# Reading a nanobody interface with a Bacillota spore protein

The target was a spore protein from Bacillota, possibly a single domain of it: MPKPDDRSDNVEKLQDMLQDTEQNIRESQDYLRAHGDEISAKEKQDIEEKNQRREESIDGFRAEIQDEASQ

The binder was a nanobody, which started as: EVQLVESGGGLVQPGRSLTLSCAASGFPVGLYAMGWYRQAPGKQRELVAAIEFEKLKYADSVKGRFTISRDNAKNSIYLQMNSLRPEDTALYYCARLYSIYYPDDVDYWGQGTQVTVSS

This is the structural model for those sequences.
């Protein structure tokens, strides 16, 4: 029996990945608030750069979700 | 300076267990995607297990036998390997990767620790 088209599953998967990534940013920002005075400037910059890459991933997930919706 | 130092490899008989350790320095492991990769002779390096915050990922070939874990206080990750088979023989690498969703994008590699499973 052939399976139905799973385009809605792709959007749902992308939305889950987006939510996970947003939460990871929030938790990393909480760490910076709690420990920013205790870590080196280089470690702080590394965490901030990671969060910037996470923001870029979120932008990519959103763009892909829009592409899937506008087929 | 980021460093990843693996330990715990060795020669073991099939069916036995080993625990690999990776001590990280220069960043807090709890905020990053971390993983174990392996490379058998003549094969490409492959993801074995990864952890990012509360999310875990395993290669199908190791599910139910291997467990990745993290200890933030020791800034370390571990790979518990149970029911070892000869096909698990490989050089095992600790890695910091970009994302659990993009395991081919690796930021830093460790030096590797050899696991050999043989009679």
């Amino acid at each position: 029996m052939p399976k139905p088209d799973d385009r809605s599953d792709n959007v749902e998967k992308l939305q889950d990945m987006l939510q996970d990534t947003e939460q990871n940013i929030r938790e990393s920002q909480d760490y910076l608030r709690a420990h920013g005075d205790e870590i080196s400037a280089k470690e702080k910059q590394d965490i901030e750069e990671k969060n910037q890459r996470r923001e870029e991933s979120i932008d990519g997930f959103r763009a892909e979700i829009q592409d899937e919706a506008s087929q | 300076e980021v460093q990843l130092v693996e330990s715990g490899g060795g020669l073991v008989q099939p069916g036995r267990s080993l625990t690999l350790s990776c001590a990280a320095s220069g960043f807090p492991v709890g905020l990053y995607a971390m993983g174990w990769y392996r490379q058998a002779p003549g094969k490409q390096r492959e993801l074995v297990a990864a952890i990012e915050f509360e999310k875990l990922k395993y290669a199908d070939s190791v599910k139910g036998r291997f467990t990745i874990s993290r200890d933030n206080a020791k800034n370390s990750i571990y790979l518990q390997m149970n029911s070892l088979r000869p096909e698990d023989t490989a050089l095992y690498y600790c890695a910091r990767l970009y994302s659990i969703y993009y395991p081919d994008d690796v930021d830093y590699w460790g030096q590797g620790t050899q696991v050999t499973v043989s009679s």

The site lay on the target's helices and mixed acidic residues (D20, E27, D46), basic ones (K50, R53, R54) and hydrophobic patches (M17, Y31, I47, F61). All three CDR loops of the binder reached it. Numbering runs sequentially along each chain, not by an antibody scheme.

Every structure and change in binding here was predicted, not measured. Each mutant was compared with its parent, the best design up to that point, and all mutations were in the binder.

## 1. D105->R

Modeling suggested that, upon D105->R, the binder lost a great deal of affinity. In CDR3, D105 had formed a salt bridge with target R53. The mutant could not be placed reliably, plausibly because two positive charges now faced each other.

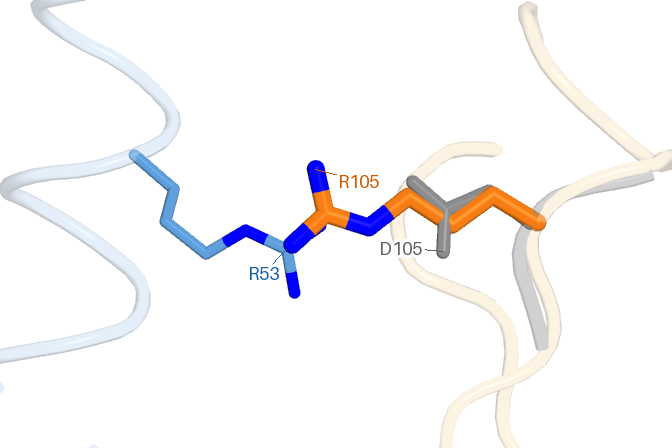
D105->R laid onto the parent's pose beside target R53, with the old side chain gray, the new one orange and the target's residues blue. These views use one predicted model apiece and draw its polar contacts as dashes; only those that persist from model to model count as bonds in the text.

## 2. R96->H + D107->A

The sequence containing R96->H + D107->A was predicted to bind far more loosely. These CDR3 residues had made salt bridges, R96 to target D46 and D107 to target R53. No dependable pose emerged, and the blame could not be divided between them.

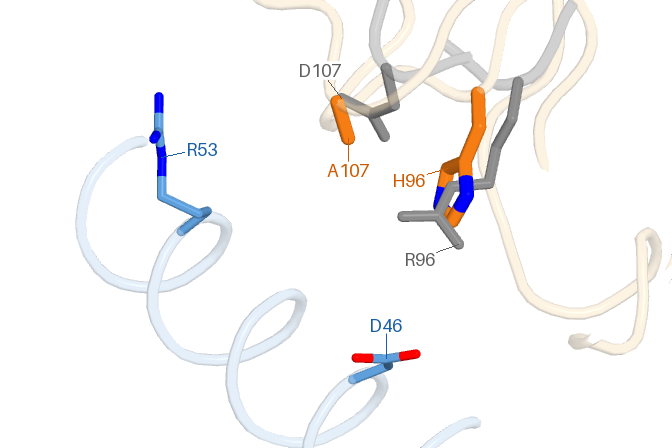
R96->H + D107->A with target D46 and R53.

## 3. F27->R

With F27->R in place, predicted binding fell sharply. F27, in CDR1, had only grazed target E43 and D46, and the mutant's placement was uncertain, so contacts did not explain the loss. Perhaps the ring supported the loop's shape.

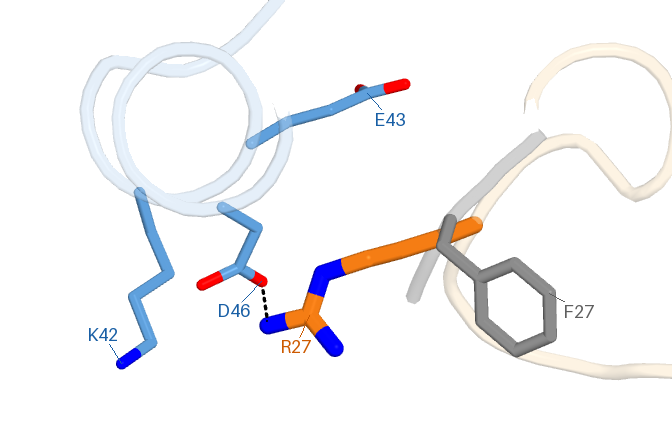
F27->R near target K42, E43 and D46.

## 4. K55->Y

So, K55->Y versus the parent: the mutant was predicted to bind more weakly. K55, in CDR2, had paired with target D20. The mutant had no convincing pose, but a neutral tyrosine could not have kept that salt bridge.

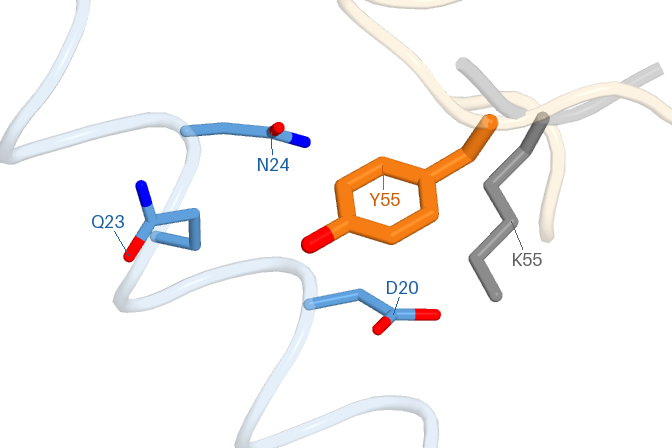
K55->Y with target D20, Q23 and N24.

## 5. R96->Y + Y101->S

Under R96->Y + Y101->S, the modeled interaction was strongly disfavored. R96 had bridged to target D46, while Y101, also in CDR3, had rested against target M17 and hydrogen-bonded to D20. Serine probably lacked the reach for those jobs, but the pose was unresolved and either mutation could have been responsible.

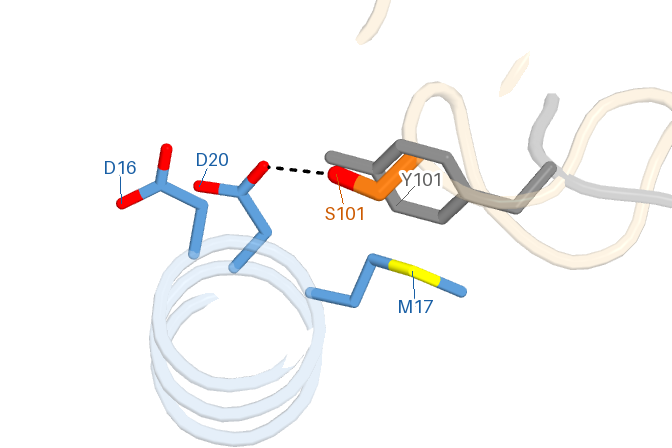
Y101->S with target D16, M17 and D20.

## 6. R96->N

Modeling suggested that R96->N gained the binder affinity, and this mutant became the parent. Yet asparagine made no lasting contact where arginine had bridged to target D46. Binder P28 also left target Y31, and binder Y32 lost its hydrogen bonds to target D46 and the I47 backbone. These losses offered no obvious reason for the gain.

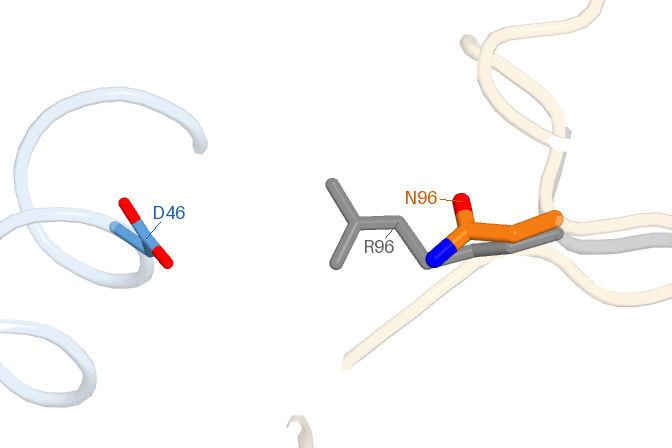
R96->N beside target D46.

## 7. Y102->N

The sequence containing Y102->N was predicted to bind about as tightly as the parent, which was kept. This CDR3 tyrosine had leaned on target F61, whereas asparagine found no stable partner. That aromatic contact apparently contributed little.

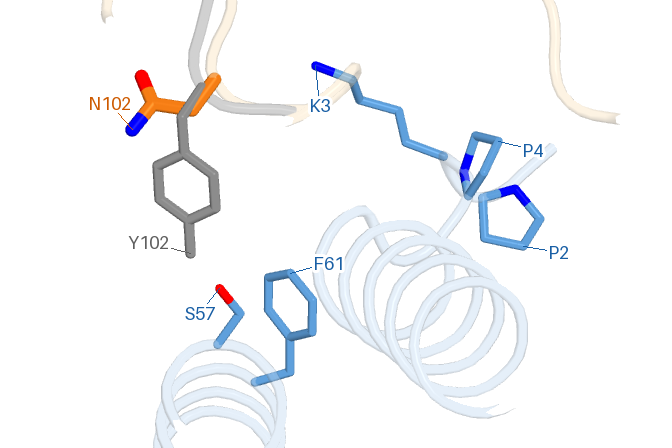
Y102->N with target P2, K3, P4, S57 and F61.

## 8. F27->A

With F27->A in place, computed binding fell. F27 had no persistent contact in this parent, and alanine merely brushed target E43. Elsewhere, binder P28 gained packing on target Y31 and I47, and binder D105 bridged to target R53, while binder Y98 lost its backbone hydrogen bond to target K50. Such scattered shifts again suggested a structural role for F27.

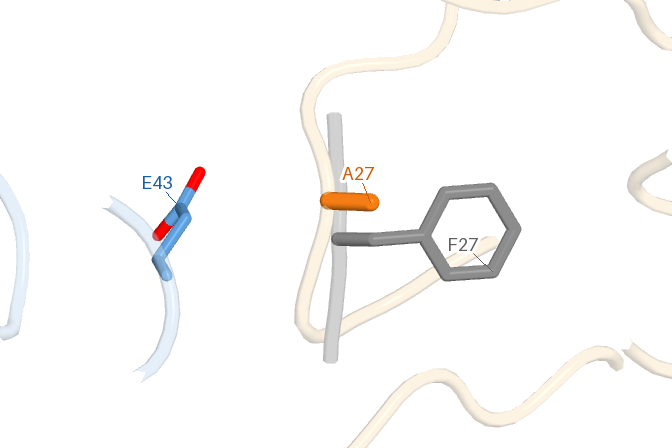
F27->A near target E43.

## 9. E54->R

Now, E54->R versus the parent: the mutant was predicted to bind far more tightly, and it was carried forward. This CDR2 glutamate had held no steady contact in the parent, and in the starting design it had sat near the like charge of target E27.

Arginine formed salt bridges with both D20 and E27 of the target, lay against Q23 and hydrogen-bonded to N24. Binder P28 also regained target Y31. A long, positive side chain seemed well suited to two acids lying two turns apart on one helix face.

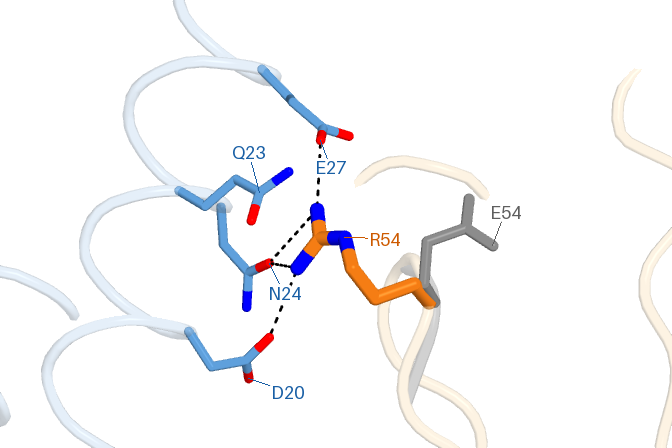
E54->R with target D20, Q23, N24 and E27.

## 10. R54->Y + L97->Y

Under R54->Y + L97->Y, the predicted interaction was heavily disfavored, and no trustworthy pose was found. Tyrosine lacked the charge with which binder R54 had engaged target D20 and E27. L97, in CDR3, had made a backbone hydrogen bond to target K50, and its share of the loss was not isolated.

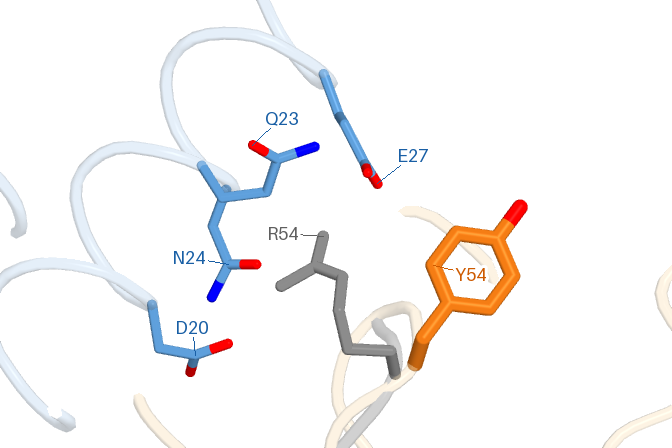
Binder R54->Y with target D20, Q23, N24 and E27.

## 11. N96->R

Modeling suggested that the reversion N96->R cost the binder affinity. Where asparagine had been unengaged, arginine restored the salt bridge to target D46. Binder Y32 recovered its hydrogen bonds to target D46 and the I47 backbone, while binder L97 lost its bond to target K50. As in mutant 6, the arrangement combining R96 with Y32 fared worse despite its polar contacts.

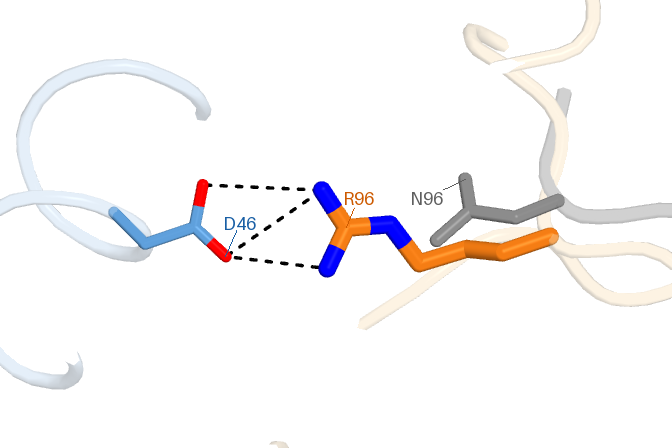
N96->R beside target D46.

## 12. L31->W + K55->N

The sequence containing L31->W + K55->N was computed to bind much more loosely, with no reliable placement. L31, in CDR1, had nestled against target Y31 and I47 and made a backbone hydrogen bond to target R54. Binder K55 had lain against target D20. Tryptophan may have been too bulky, although neither mutation was tested alone.

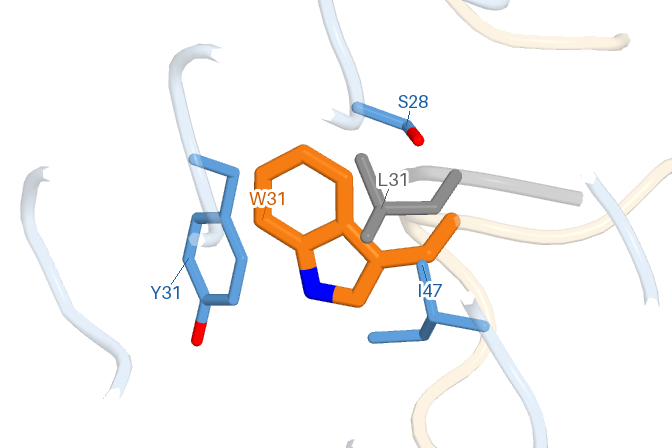
L31->W with target S28, Y31 and I47.

## 13. F53->T

With F53->T in place, predicted binding dropped steeply. This CDR2 ring had covered target N24 and E27, whereas threonine offered a hydrogen bond to N24. Binder R54 lost its hold on target Q23 and N24, and binder E52 came near the like charge of target D20. New contacts from binder E52 to target N24 and binder L31 to target S28 did not compensate. The ring probably both supplied packing and positioned its neighbors.

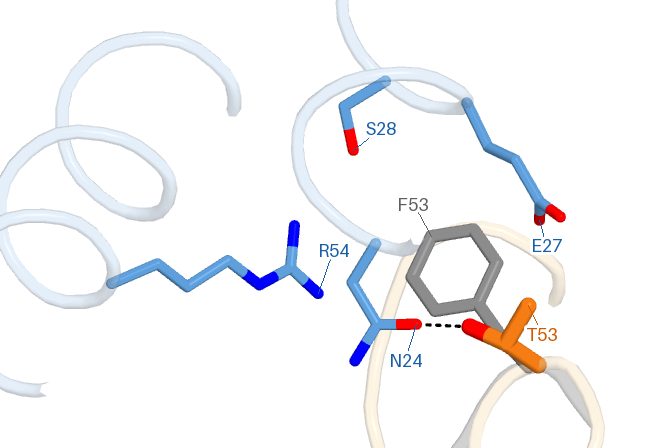
F53->T with target N24, E27, S28 and R54.

## 14. R54->G

So, R54->G against the parent: the mutant was expected to bind far more weakly, and its pose was uncertain. Glycine left no side chain to reach target D20, Q23, N24 or E27, and may also have loosened CDR2. This single mutation supported the arginine's importance.

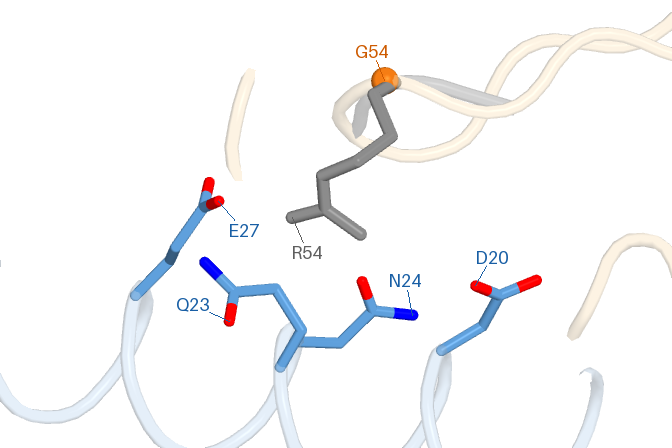
Binder R54->G with target D20, Q23, N24 and E27.

## 15. Y32->F + N96->R

Under Y32->F + N96->R, the modeled interaction was favored, and both mutations passed into the parent. In CDR1, Y32 had touched only target K50, while phenylalanine packed against D46, I47 and K50. Binder R96 again bridged to target D46, though close to the positive R53. Binder L97 lost its hydrogen bond to target K50, and binder Y98 lost those to target S57 and the R53 backbone.

Recall that N96->R alone had hurt this same parent. The difference was the hydroxyl at position 32, whose removal may have let the ring settle better when R96 was present. F32 was never tried with N96.

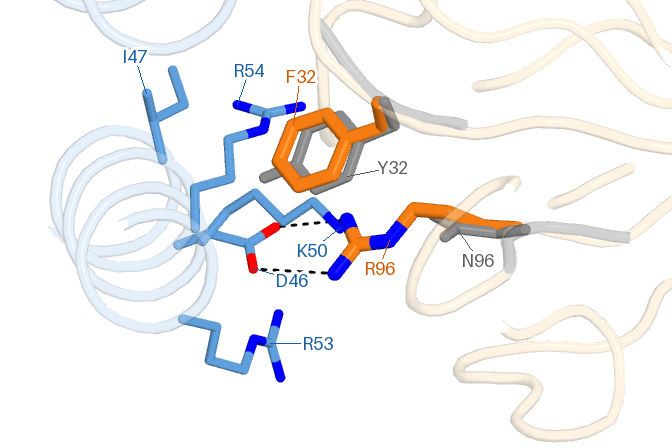
Y32->F + N96->R with target D46, I47, K50, R53 and R54.

## 16. L31->G + K55->N

Modeling suggested that, upon L31->G + K55->N, the binder lost much of its affinity. Glycine only skimmed target Y31, I47 and R54, which leucine had engaged. N55 still touched target D20 and added a hydrogen bond to N24, but lacked lysine's salt bridge to D16. Binder R54 also lost its bonds to target D20 and N24. Lost packing and lost charge could both have contributed.

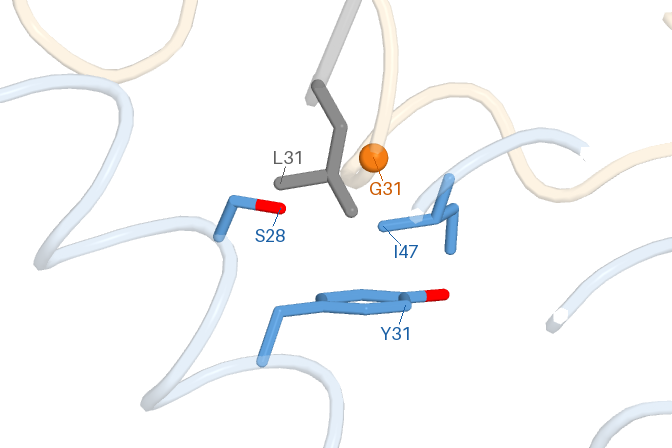
L31->G with target S28, Y31 and I47.

## 17. F27->N + F53->T

The sequence containing F27->N + F53->T was predicted to bind far more loosely. Binder position 27 stayed at the fringe, near target D46. T53 again traded packing on target N24 and E27 for a hydrogen bond to N24, and binder R54 lost its bonds to target D20 and N24. This echoed mutant 13, though F27->N may have added to the damage.

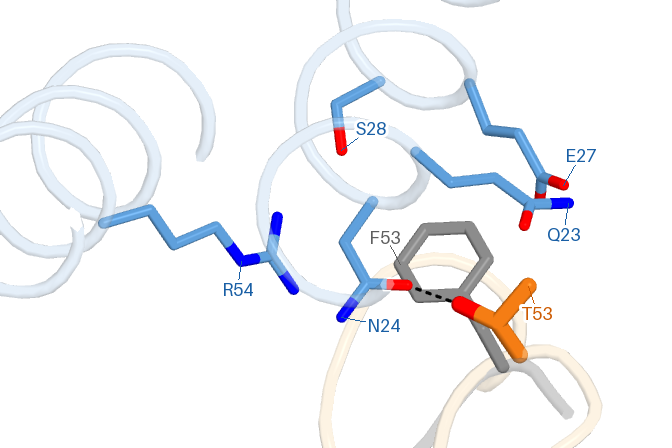
F53->T with target Q23, N24, E27, S28 and R54.

## What this target asked of a binder

The best design was mutant 15, with this sequence: EVQLVESGGGLVQPGRSLTLSCAASGFPVGLFAMGWYRQAPGKQRELVAAIEFRKLKYADSVKGRFTISRDNAKNSIYLQMNSLRPEDTALYYCARLYSIYYPDDVDYWGQGTQVTVSS

Because position 96 had returned to arginine, it differed from the start only by Y32->F + E54->R. Its predicted binding was far better, and its interface was modeled with confidence.

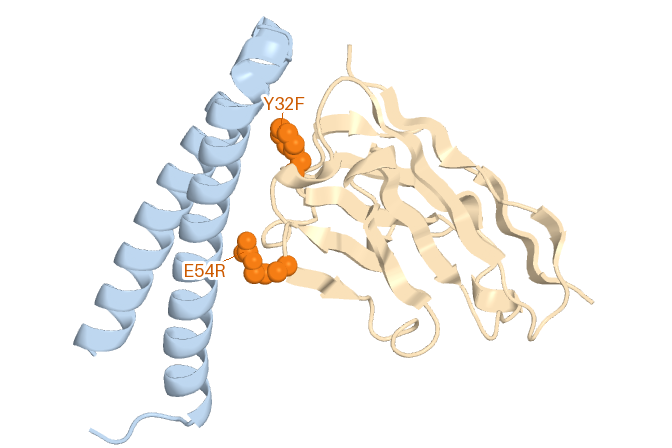
The final complex, with the target pale blue, the binder pale orange and the side chains from Y32->F + E54->R as orange spheres.

In CDR2, the predictions favored arginine at 54 facing target D20 and E27, flanked by an aromatic ring at 53 and lysine at 55. In CDR1, they favored hydrophobic packing, with leucine at 31 against target Y31 and I47, and phenylalanine at 32 when binder R96 paired with target D46. The final model also placed binder P28 on target Y31, E52 on target R54, Y98 on target K50 and R53, and Y101 on target M17 and D20, though none was mutated alone.

The predictions argued against a positive charge at binder position 105, an acid or glycine at 54, threonine at 53, and replacing F27, however little it touched the target. Above all, they favored positive charge against the target's acidic helix face with close packing beside it, and an extra hydrogen bond was no substitute for that packing.